An arginine on a short helix of the target, a YwbE family protein, lay between the heavy and light chains of the antibody Fv examined here. All structures and binding effects described below were computed, and none was measured.

Target sequence: MGPERQATTRSAIKAGITVDVVQKQDQRSGTLTRGVVSAILTNSATHPHGIKVRLTDGRVGRVQAIINTGADAGQKS

Starting Fv: VH: EVKLDETGGGLVQPGRPMKLSCVASGFSLSLLWMNWVRQSPEKGLEWVAQITPWSAGGETYYSDSVKGRFTISRDDSKSSVYLQMNNLRVEDMGIYYCTGRYSDIEYWGQGTSVTVSS VL: DVVMTQTPLSLPVSLGDQASISCRSSQSLLHSGGFNLLRWYLQKPGQSPKVLIYKASNRDSGVPDRFSGSGSGTDFTLKISRVEAEDLGVYFCSQTLQLPITFGGGTKLEIK

Predicted complex (target, then binder):
Amino acid sequence: MGPERQATTRSAIKAGITVDVVQKQDQRSGTLTRGVVSAILTNSATHPHGIKVRLTDGRVGRVQAIINTGADAGQKS
Amino acid sequence: EVKLDETGGGLVQPGRPMKLSCVASGFSLSLLWMNWVRQSPEKGLEWVAQITPWSAGGETYYSDSVKGRFTISRDDSKSSVYLQMNNLRVEDMGIYYCTGRYSDIEYWGQGTSVTVSS
Amino acid sequence: DVVMTQTPLSLPVSLGDQASISCRSSQSLLHSGGFNLLRWYLQKPGQSPKVLIYKASNRDSGVPDRFSGSGSGTDFTLKISRVEAEDLGVYFCSQTLQLPITFGGGTKLEIK
Repeated sequence: MGPERQATTRSAIKAGITVDVVQKQDQRSGTLTRGVVSAILTNSATHPHGIKVRLTDGRVGRVQAIINTGADAGQKS
Repeated sequence: EVKLDETGGGLVQPGRPMKLSCVASGFSLSLLWMNWVRQSPEKGLEWVAQITPWSAGGETYYSDSVKGRFTISRDDSKSSVYLQMNNLRVEDMGIYYCTGRYSDIEYWGQGTSVTVSS
Repeated sequence: DVVMTQTPLSLPVSLGDQASISCRSSQSLLHSGGFNLLRWYLQKPGQSPKVLIYKASNRDSGVPDRFSGSGSGTDFTLKISRVEAEDLGVYFCSQTLQLPITFGGGTKLEIK
């Protein structure tokens, strides 16, 4: 499963993983927010705009990428 | 090794169409916000169009000056982005850059020249 | 649209001088996450723009530490502590907070 399909497939995402999300306000700028998933908010098996999640800090966004190592989460930020 | 390459520019008469292509080498476009930006001596750097990644819906956006005339598209399987330009005007001439962005990382191509002249 | 205004338009320097370039936006560039969506670019003759600074103050990979960005909200500054010949060209600022993405008019850094 390719990275872009992982972001749009509910079963690829679970609480405790680190993700990049796009928040609603950031859709056009492409600004990403990195955090740890606390809840999956999309009920459907797939979503074209990415699976909606809540992060542990309370922020909500749609997944763009799953980050496999926490050290790399600090890329350029 | 990592680059964006624009092609398809040249001389075109007002009112005629032209299609630009942008090909990525050495990396995947699939997660990138892709844009066309043009540059002219009169107006400087000017954003033209954006297409979001498919994971963000593949949405397209256009500057007011090109809305209804230009169409941006992407084909991630060919590592390519396109700009279809219809009904070209003299004010559309300039160097067209393909750009791609993921978070803080930004790529620019070398540009392709578009001359609109009768 | 967010209007980006750069000053000066031309900045003649001697090699080794400090250079300072101003960029002002017609609206705040502060993102709700606490960072400013302001970028600086250098365009050398015959080349496309290259990113120097992102989020107002962060150097892009490979950019020398003599380049520094500062500012917040609507007022931003790029400084070059000791200008070298390779730094000559046109500098642009840009905002990416909203569409249309907009750019400053440029500042030409040149030898006096």

Binder residues carry H: (heavy) or L: (light) and are numbered sequentially along each chain; target residues have no prefix. Initially, that arginine, R28, rested against H:Y61 and L:L99. H:W33 covered V22, G30, L32 and Q64, and H:Y102 hydrogen-bonded to D20.

The first candidate combined H:D104→E, L:Y54→K and L:L97→F, at positions that grazed S77, K76 and S29, respectively. Predicted affinity following these edits turned out lower than at the start. The glutamate and lysine made no lasting contact and the phenylalanine still only brushed S29, so the contacts did not explain the loss.

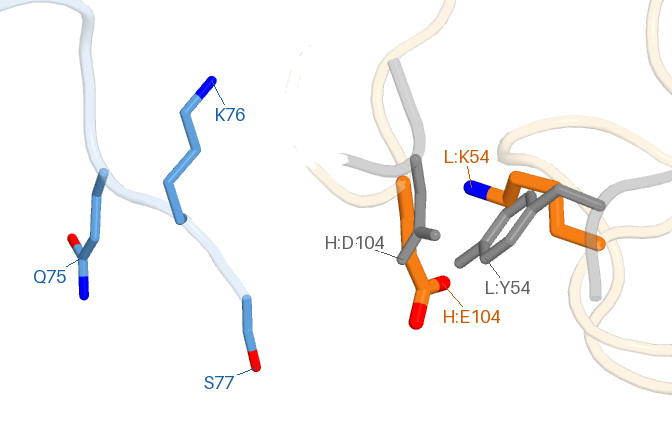
H:D104→E and L:Y54→K near Q75, K76 and S77, with old side chains gray, new ones orange and target residues blue. Here and below, any dashes link polar atoms that lie close in one sampled model; the text follows the consensus of the predictions, so the two can differ.

The next candidate carried L:S32→D and L:L99→I; the serine had hydrogen-bonded to Q25, and the leucine lay against R28. The model indicated a weaker interface than in the starting design. The aspartate bonded to Q23 and Q25 and formed a salt bridge with R59, while the isoleucine stayed on R28. The pose shifted, however, which may have offset the added polar contacts.

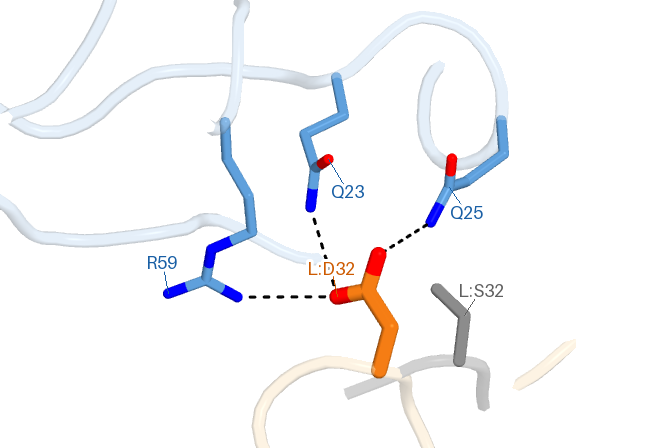
L:S32→D with Q23, Q25 and R59.

L:H31→E replaced a histidine that bonded to D26 and leaned on T31, and L:Y54→F altered the tyrosine near K76. With this pair, binding was expected to fall far below that of the starting design. No reliable pose emerged, although repulsion between the glutamate and D26 was a plausible cause.

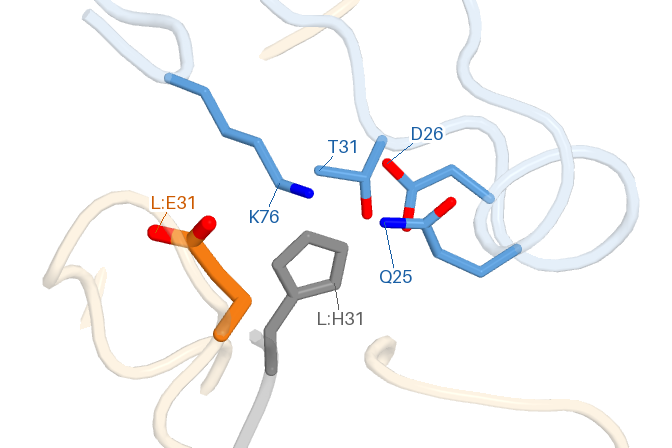
L:H31→E with Q25, D26, T31 and K76.

H:G57→L, H:D104→S and L:L97→I changed residues in marginal contact with H49, S77 and S29, respectively. The variant was predicted to leave the starting Fv much less able to bind. The complex could not be modelled with confidence; a leucine may have crowded CDR-H2 or restricted a backbone shape that glycine allowed.

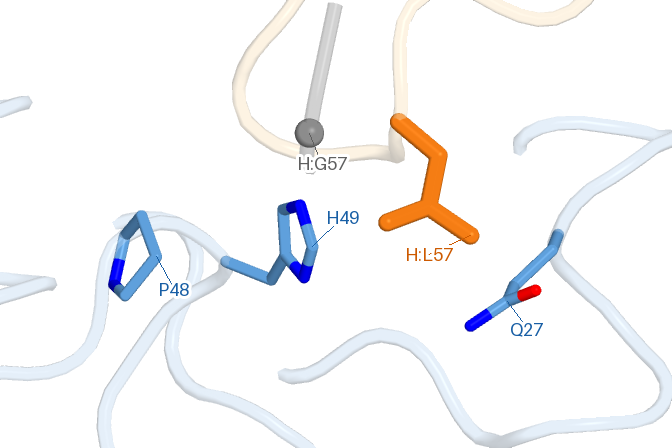
H:G57→L with Q27, P48 and H49.

H:S55→I removed a serine that hydrogen-bonded to G50 and Q64, and H:S103→N replaced one resting on L32. In this mutant, modelled binding was enhanced, making it the best design so far. The isoleucine nestled against T8, H49, G50 and Q64, while the asparagine kept the L32 contact and added a bond to its backbone. Nonpolar burial, the new bond, or both may have outweighed the lost serine bonds.

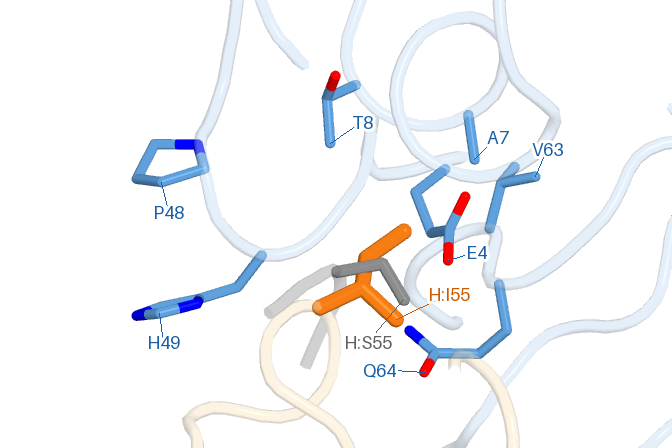
H:S55→I among E4, A7, T8, H49 and Q64.

On that background came H:L32→Y and H:I105→D, at positions then lacking stable contacts, and L:T96→N, where the threonine grazed S29. Computed affinity turned out lower than for the best design so far. The asparagine met S29 and bonded to its backbone, while neither heavy-chain residue engaged the target. The cost may therefore have arisen within the Fv.

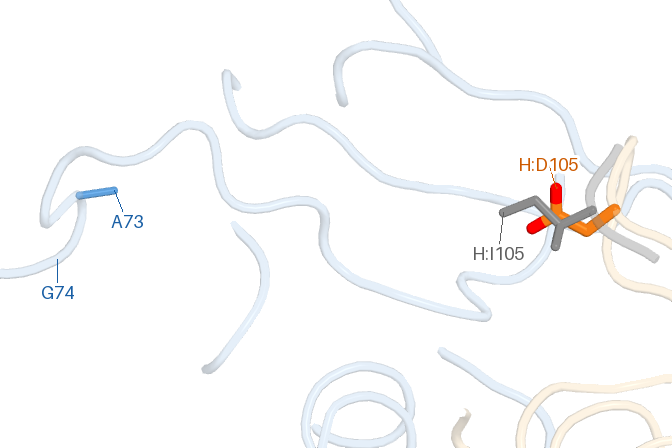
H:I105→D with A73 and G74.

Another candidate joined H:F27→W, at a position without steady contact, to H:S30→E and H:I55→W. The serine had bonded to E4, and the isoleucine occupied the patch around H49. According to the model, these edits greatly weakened the interface. No dependable pose was found; the glutamate may have repelled E4, or the tryptophan may have been too bulky.

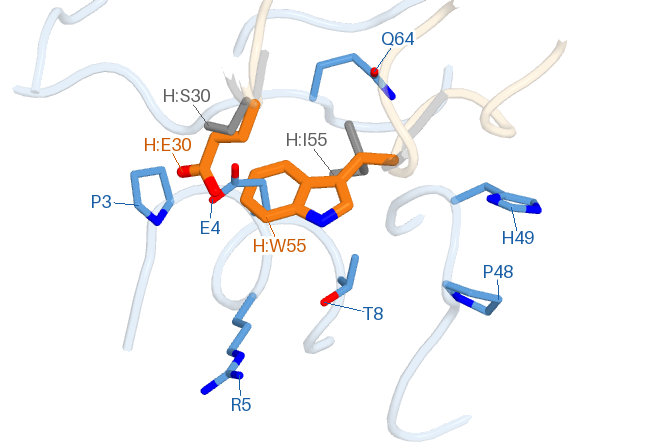
H:I55→W and H:S30→E laid onto the earlier design's pose, near E4, T8, H49 and Q64.

H:T52→L, H:W54→R and L:L29→V followed. The threonine had skimmed Q27, the tryptophan had skimmed P48 and H49, and the leucine had no persistent contact. Binding was expected to increase relative to the best design so far, and all three edits were kept. Only H:L52 gained a contact, settling against Q27. That packing was a plausible contributor, although it was not tested alone.

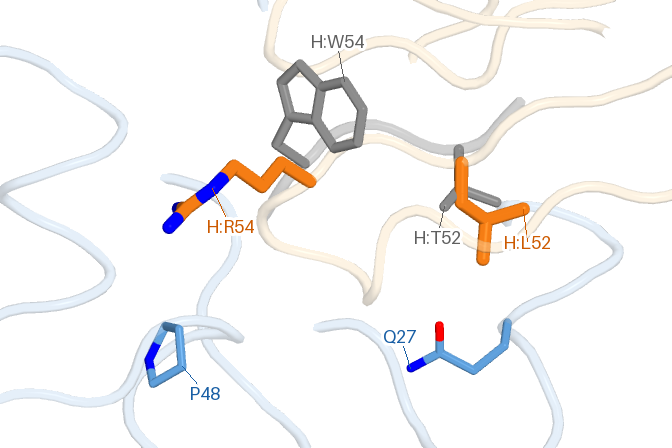
H:W54→R and H:T52→L with Q27 and P48.

The next edits were H:G26→R, H:L31→F and L:H31→P. The glycine had no stable contact, the leucine grazed E4 and Q64, and the histidine engaged D26 and T31. The variant was predicted to leave the Fv far less able to bind. The phenylalanine packed against P3 and E4, but neither the arginine nor the proline held the target, and L:F35 lost T31. Proline may have distorted CDR-L1.

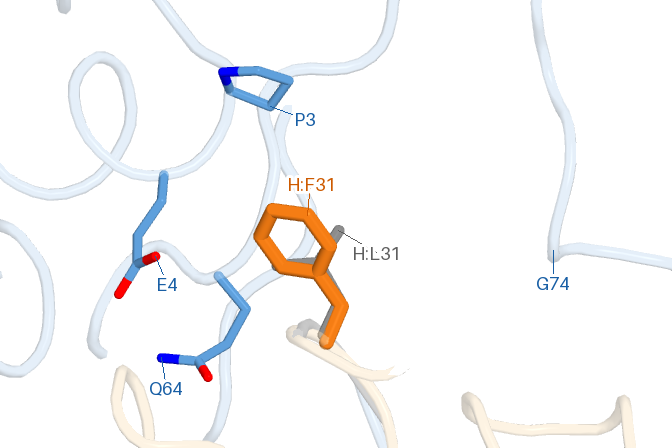
H:L31→F with P3, E4, Q64 and G74.

H:P53→L changed a residue with no lasting target contact, and H:Y102→F changed the tyrosine that bonded to D20 and lay against D20 and L32. Predicted binding of this mutant was sharply diminished, and its pose was uncertain. Losing the hydroxyl that could bond to D20, or the proline's constraint on CDR-H2, might have been responsible.

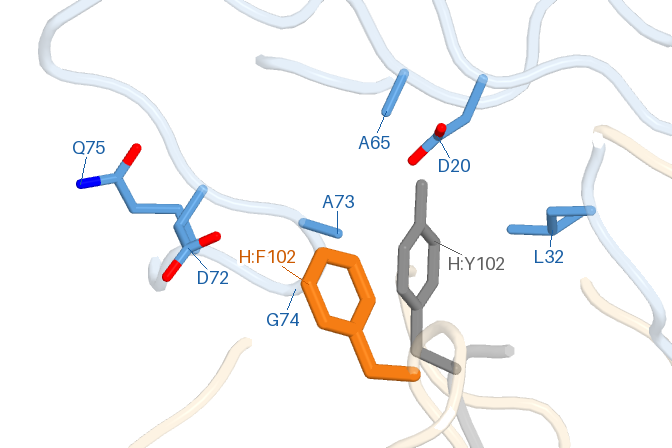
H:Y102→F laid onto the earlier design's pose, near D20, L32 and A65.

H:G57→S and L:L99→F altered the glycine bordering H49 and the leucine on R28. Predicted affinity after these edits came out below that of the best design so far. The serine remained marginal, the phenylalanine touched R28 and S29, and bonds appeared from H:Q50 to R28 and from L:S32 to Q25. These gains left the decline unexplained.

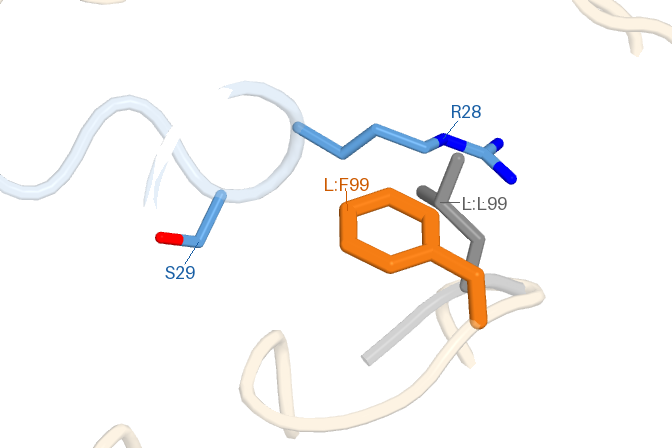
L:L99→F with R28 and S29.

A further candidate combined H:R101→Q, L:H31→N and L:T96→N. The arginine had bonded to the S29 backbone, the histidine held D26 and T31, and the threonine brushed S29. The model indicated a stronger interface, and this became the best design so far. The glutamine preserved the S29 bond, while CDR-L1 loosened its hold on D26 and T31. L:N96 bonded to R28 and the S29 backbone, the L:L97 backbone also bonded to R28, and H:Q50 switched from that arginine's backbone to its side chain. This network probably helped, perhaps aided by the removal of a nearby positive charge. Because L:T96→N had also appeared in a losing candidate, it did not guarantee improvement.

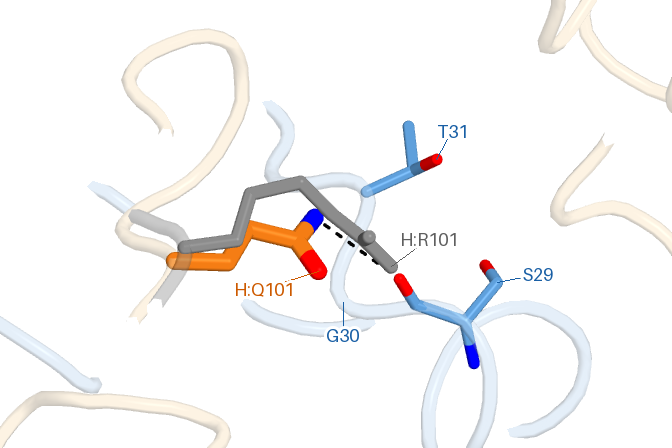
H:R101→Q with S29, G30 and T31.

From there, H:S28→T replaced a serine without steady contact, and L:L97→H replaced the leucine whose backbone bonded to R28. Binding was expected to stay about level with the best design so far, and the edits were not retained. The threonine bonded to G74 without evident benefit. The histidine kept the R28 bond, as suited an interaction made through the backbone.

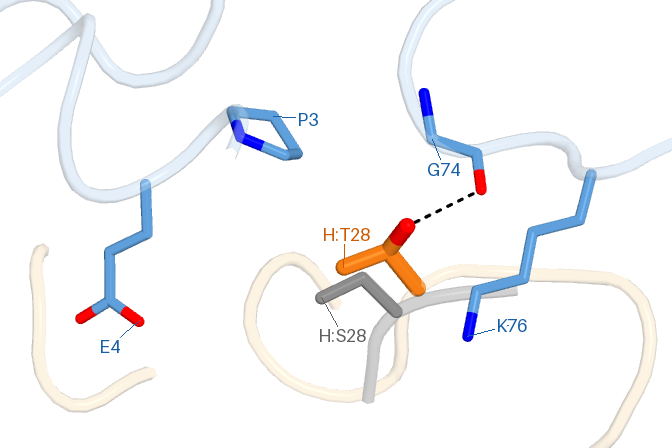
H:S28→T with P3, E4, G74 and K76.

H:G57→Y, L:S32→I and L:L37→V changed residues in slight contact with the target: the glycine with Q27 and H49, the serine with Q25, and the leucine with S29 and T31. The resulting Fv was predicted to be much less able to bind. The tyrosine packed against H49 and the isoleucine against Q25, while the valine grazed T31. Despite other gains, H:L52 and H:A56 lost their Q27 contacts and H:W33 lost L32, suggesting that the edits had disturbed more valuable interactions.

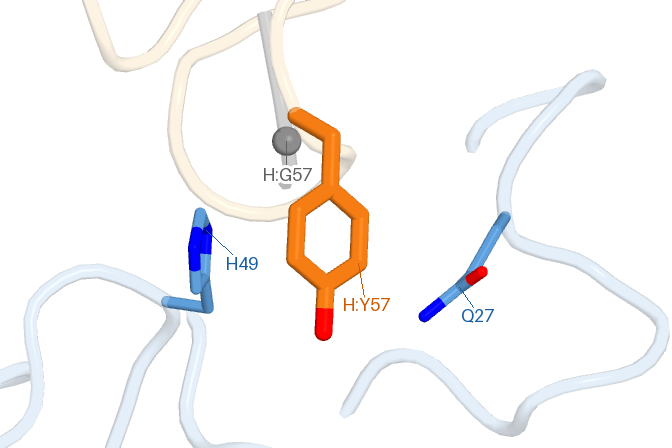
H:G57→Y with Q27 and H49.

H:S30→R, H:G57→D and H:Q101→N replaced the serine then grazing E4, the glycine beside Q27 and H49, and the glutamine bonded to S29. Modelled binding of this mutant was greatly diminished, with no trustworthy pose. The loss of glycine may again have mattered, or asparagine may have been too short to reach S29.

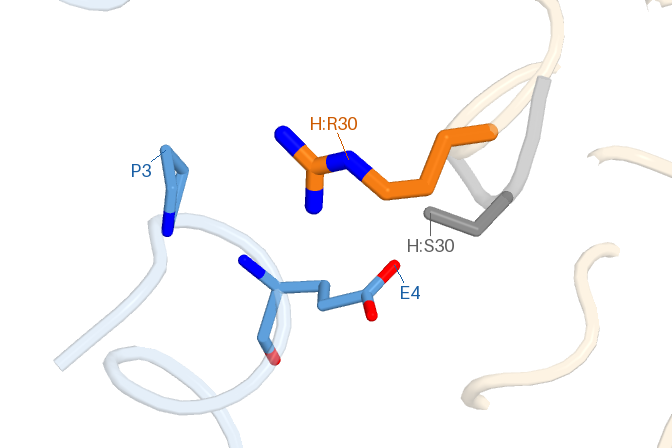
H:S30→R with P3 and E4.

The best design overall was the twelfth candidate, which carried H:T52→L, H:W54→R, H:S55→I, H:R101→Q, H:S103→N, L:L29→V, L:H31→N and L:T96→N. Its interface was confidently modelled, and its predicted binding was far better than at the start.

Final Fv: VH: EVKLDETGGGLVQPGRPMKLSCVASGFSLSLLWMNWVRQSPEKGLEWVAQILPRIAGGETYYSDSVKGRFTISRDDSKSSVYLQMNNLRVEDMGIYYCTGQYNDIEYWGQGTSVTVSS VL: DVVMTQTPLSLPVSLGDQASISCRSSQSVLNSGGFNLLRWYLQKPGQSPKVLIYKASNRDSGVPDRFSGSGSGTDFTLKISRVEAEDLGVYFCSQNLQLPITFGGGTKLEIK

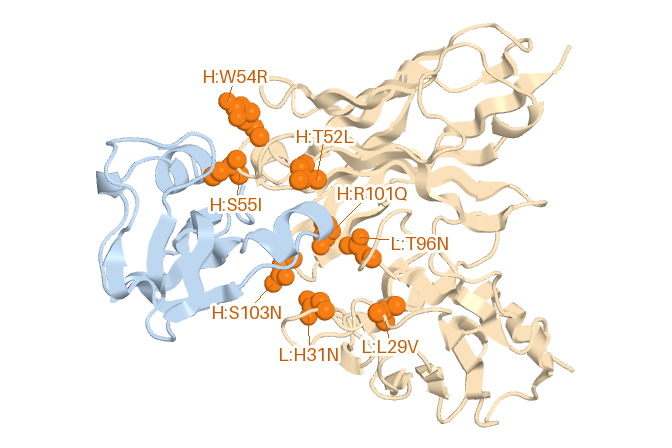
The final complex, with the target pale blue, the binder pale orange and side chains differing from the start as orange spheres.

Overall, the predictions favored a binder that gripped the stretch from Q27 to L32 with neutral hydrogen-bonding groups flanked by nonpolar side chains. R28 was held by amides at H:Q50 and L:N96, the L:L97 backbone, and packing from H:Y61 and L:L99. Q27 was met by aromatic H:W33, aliphatic H:L52 and the H:A56 backbone. Amides at H:Q101 and H:N103 suited the backbone of S29 and L32, H:Y102 supplied a ring for L32 and a hydrogen bond for D20, and the medium-sized hydrophobe H:I55 fitted the patch around T8, H49 and Q64.

The predictions disfavored every candidate that replaced H:G57 or L:L99, as well as those with glutamate or proline at L:31, glutamate or arginine at H:30, tryptophan at H:55, or phenylalanine at H:102. Each of these edits came with others, so individual blame remained an inference. Added contacts with outlying residues such as R59 and G74 came with no predicted gain.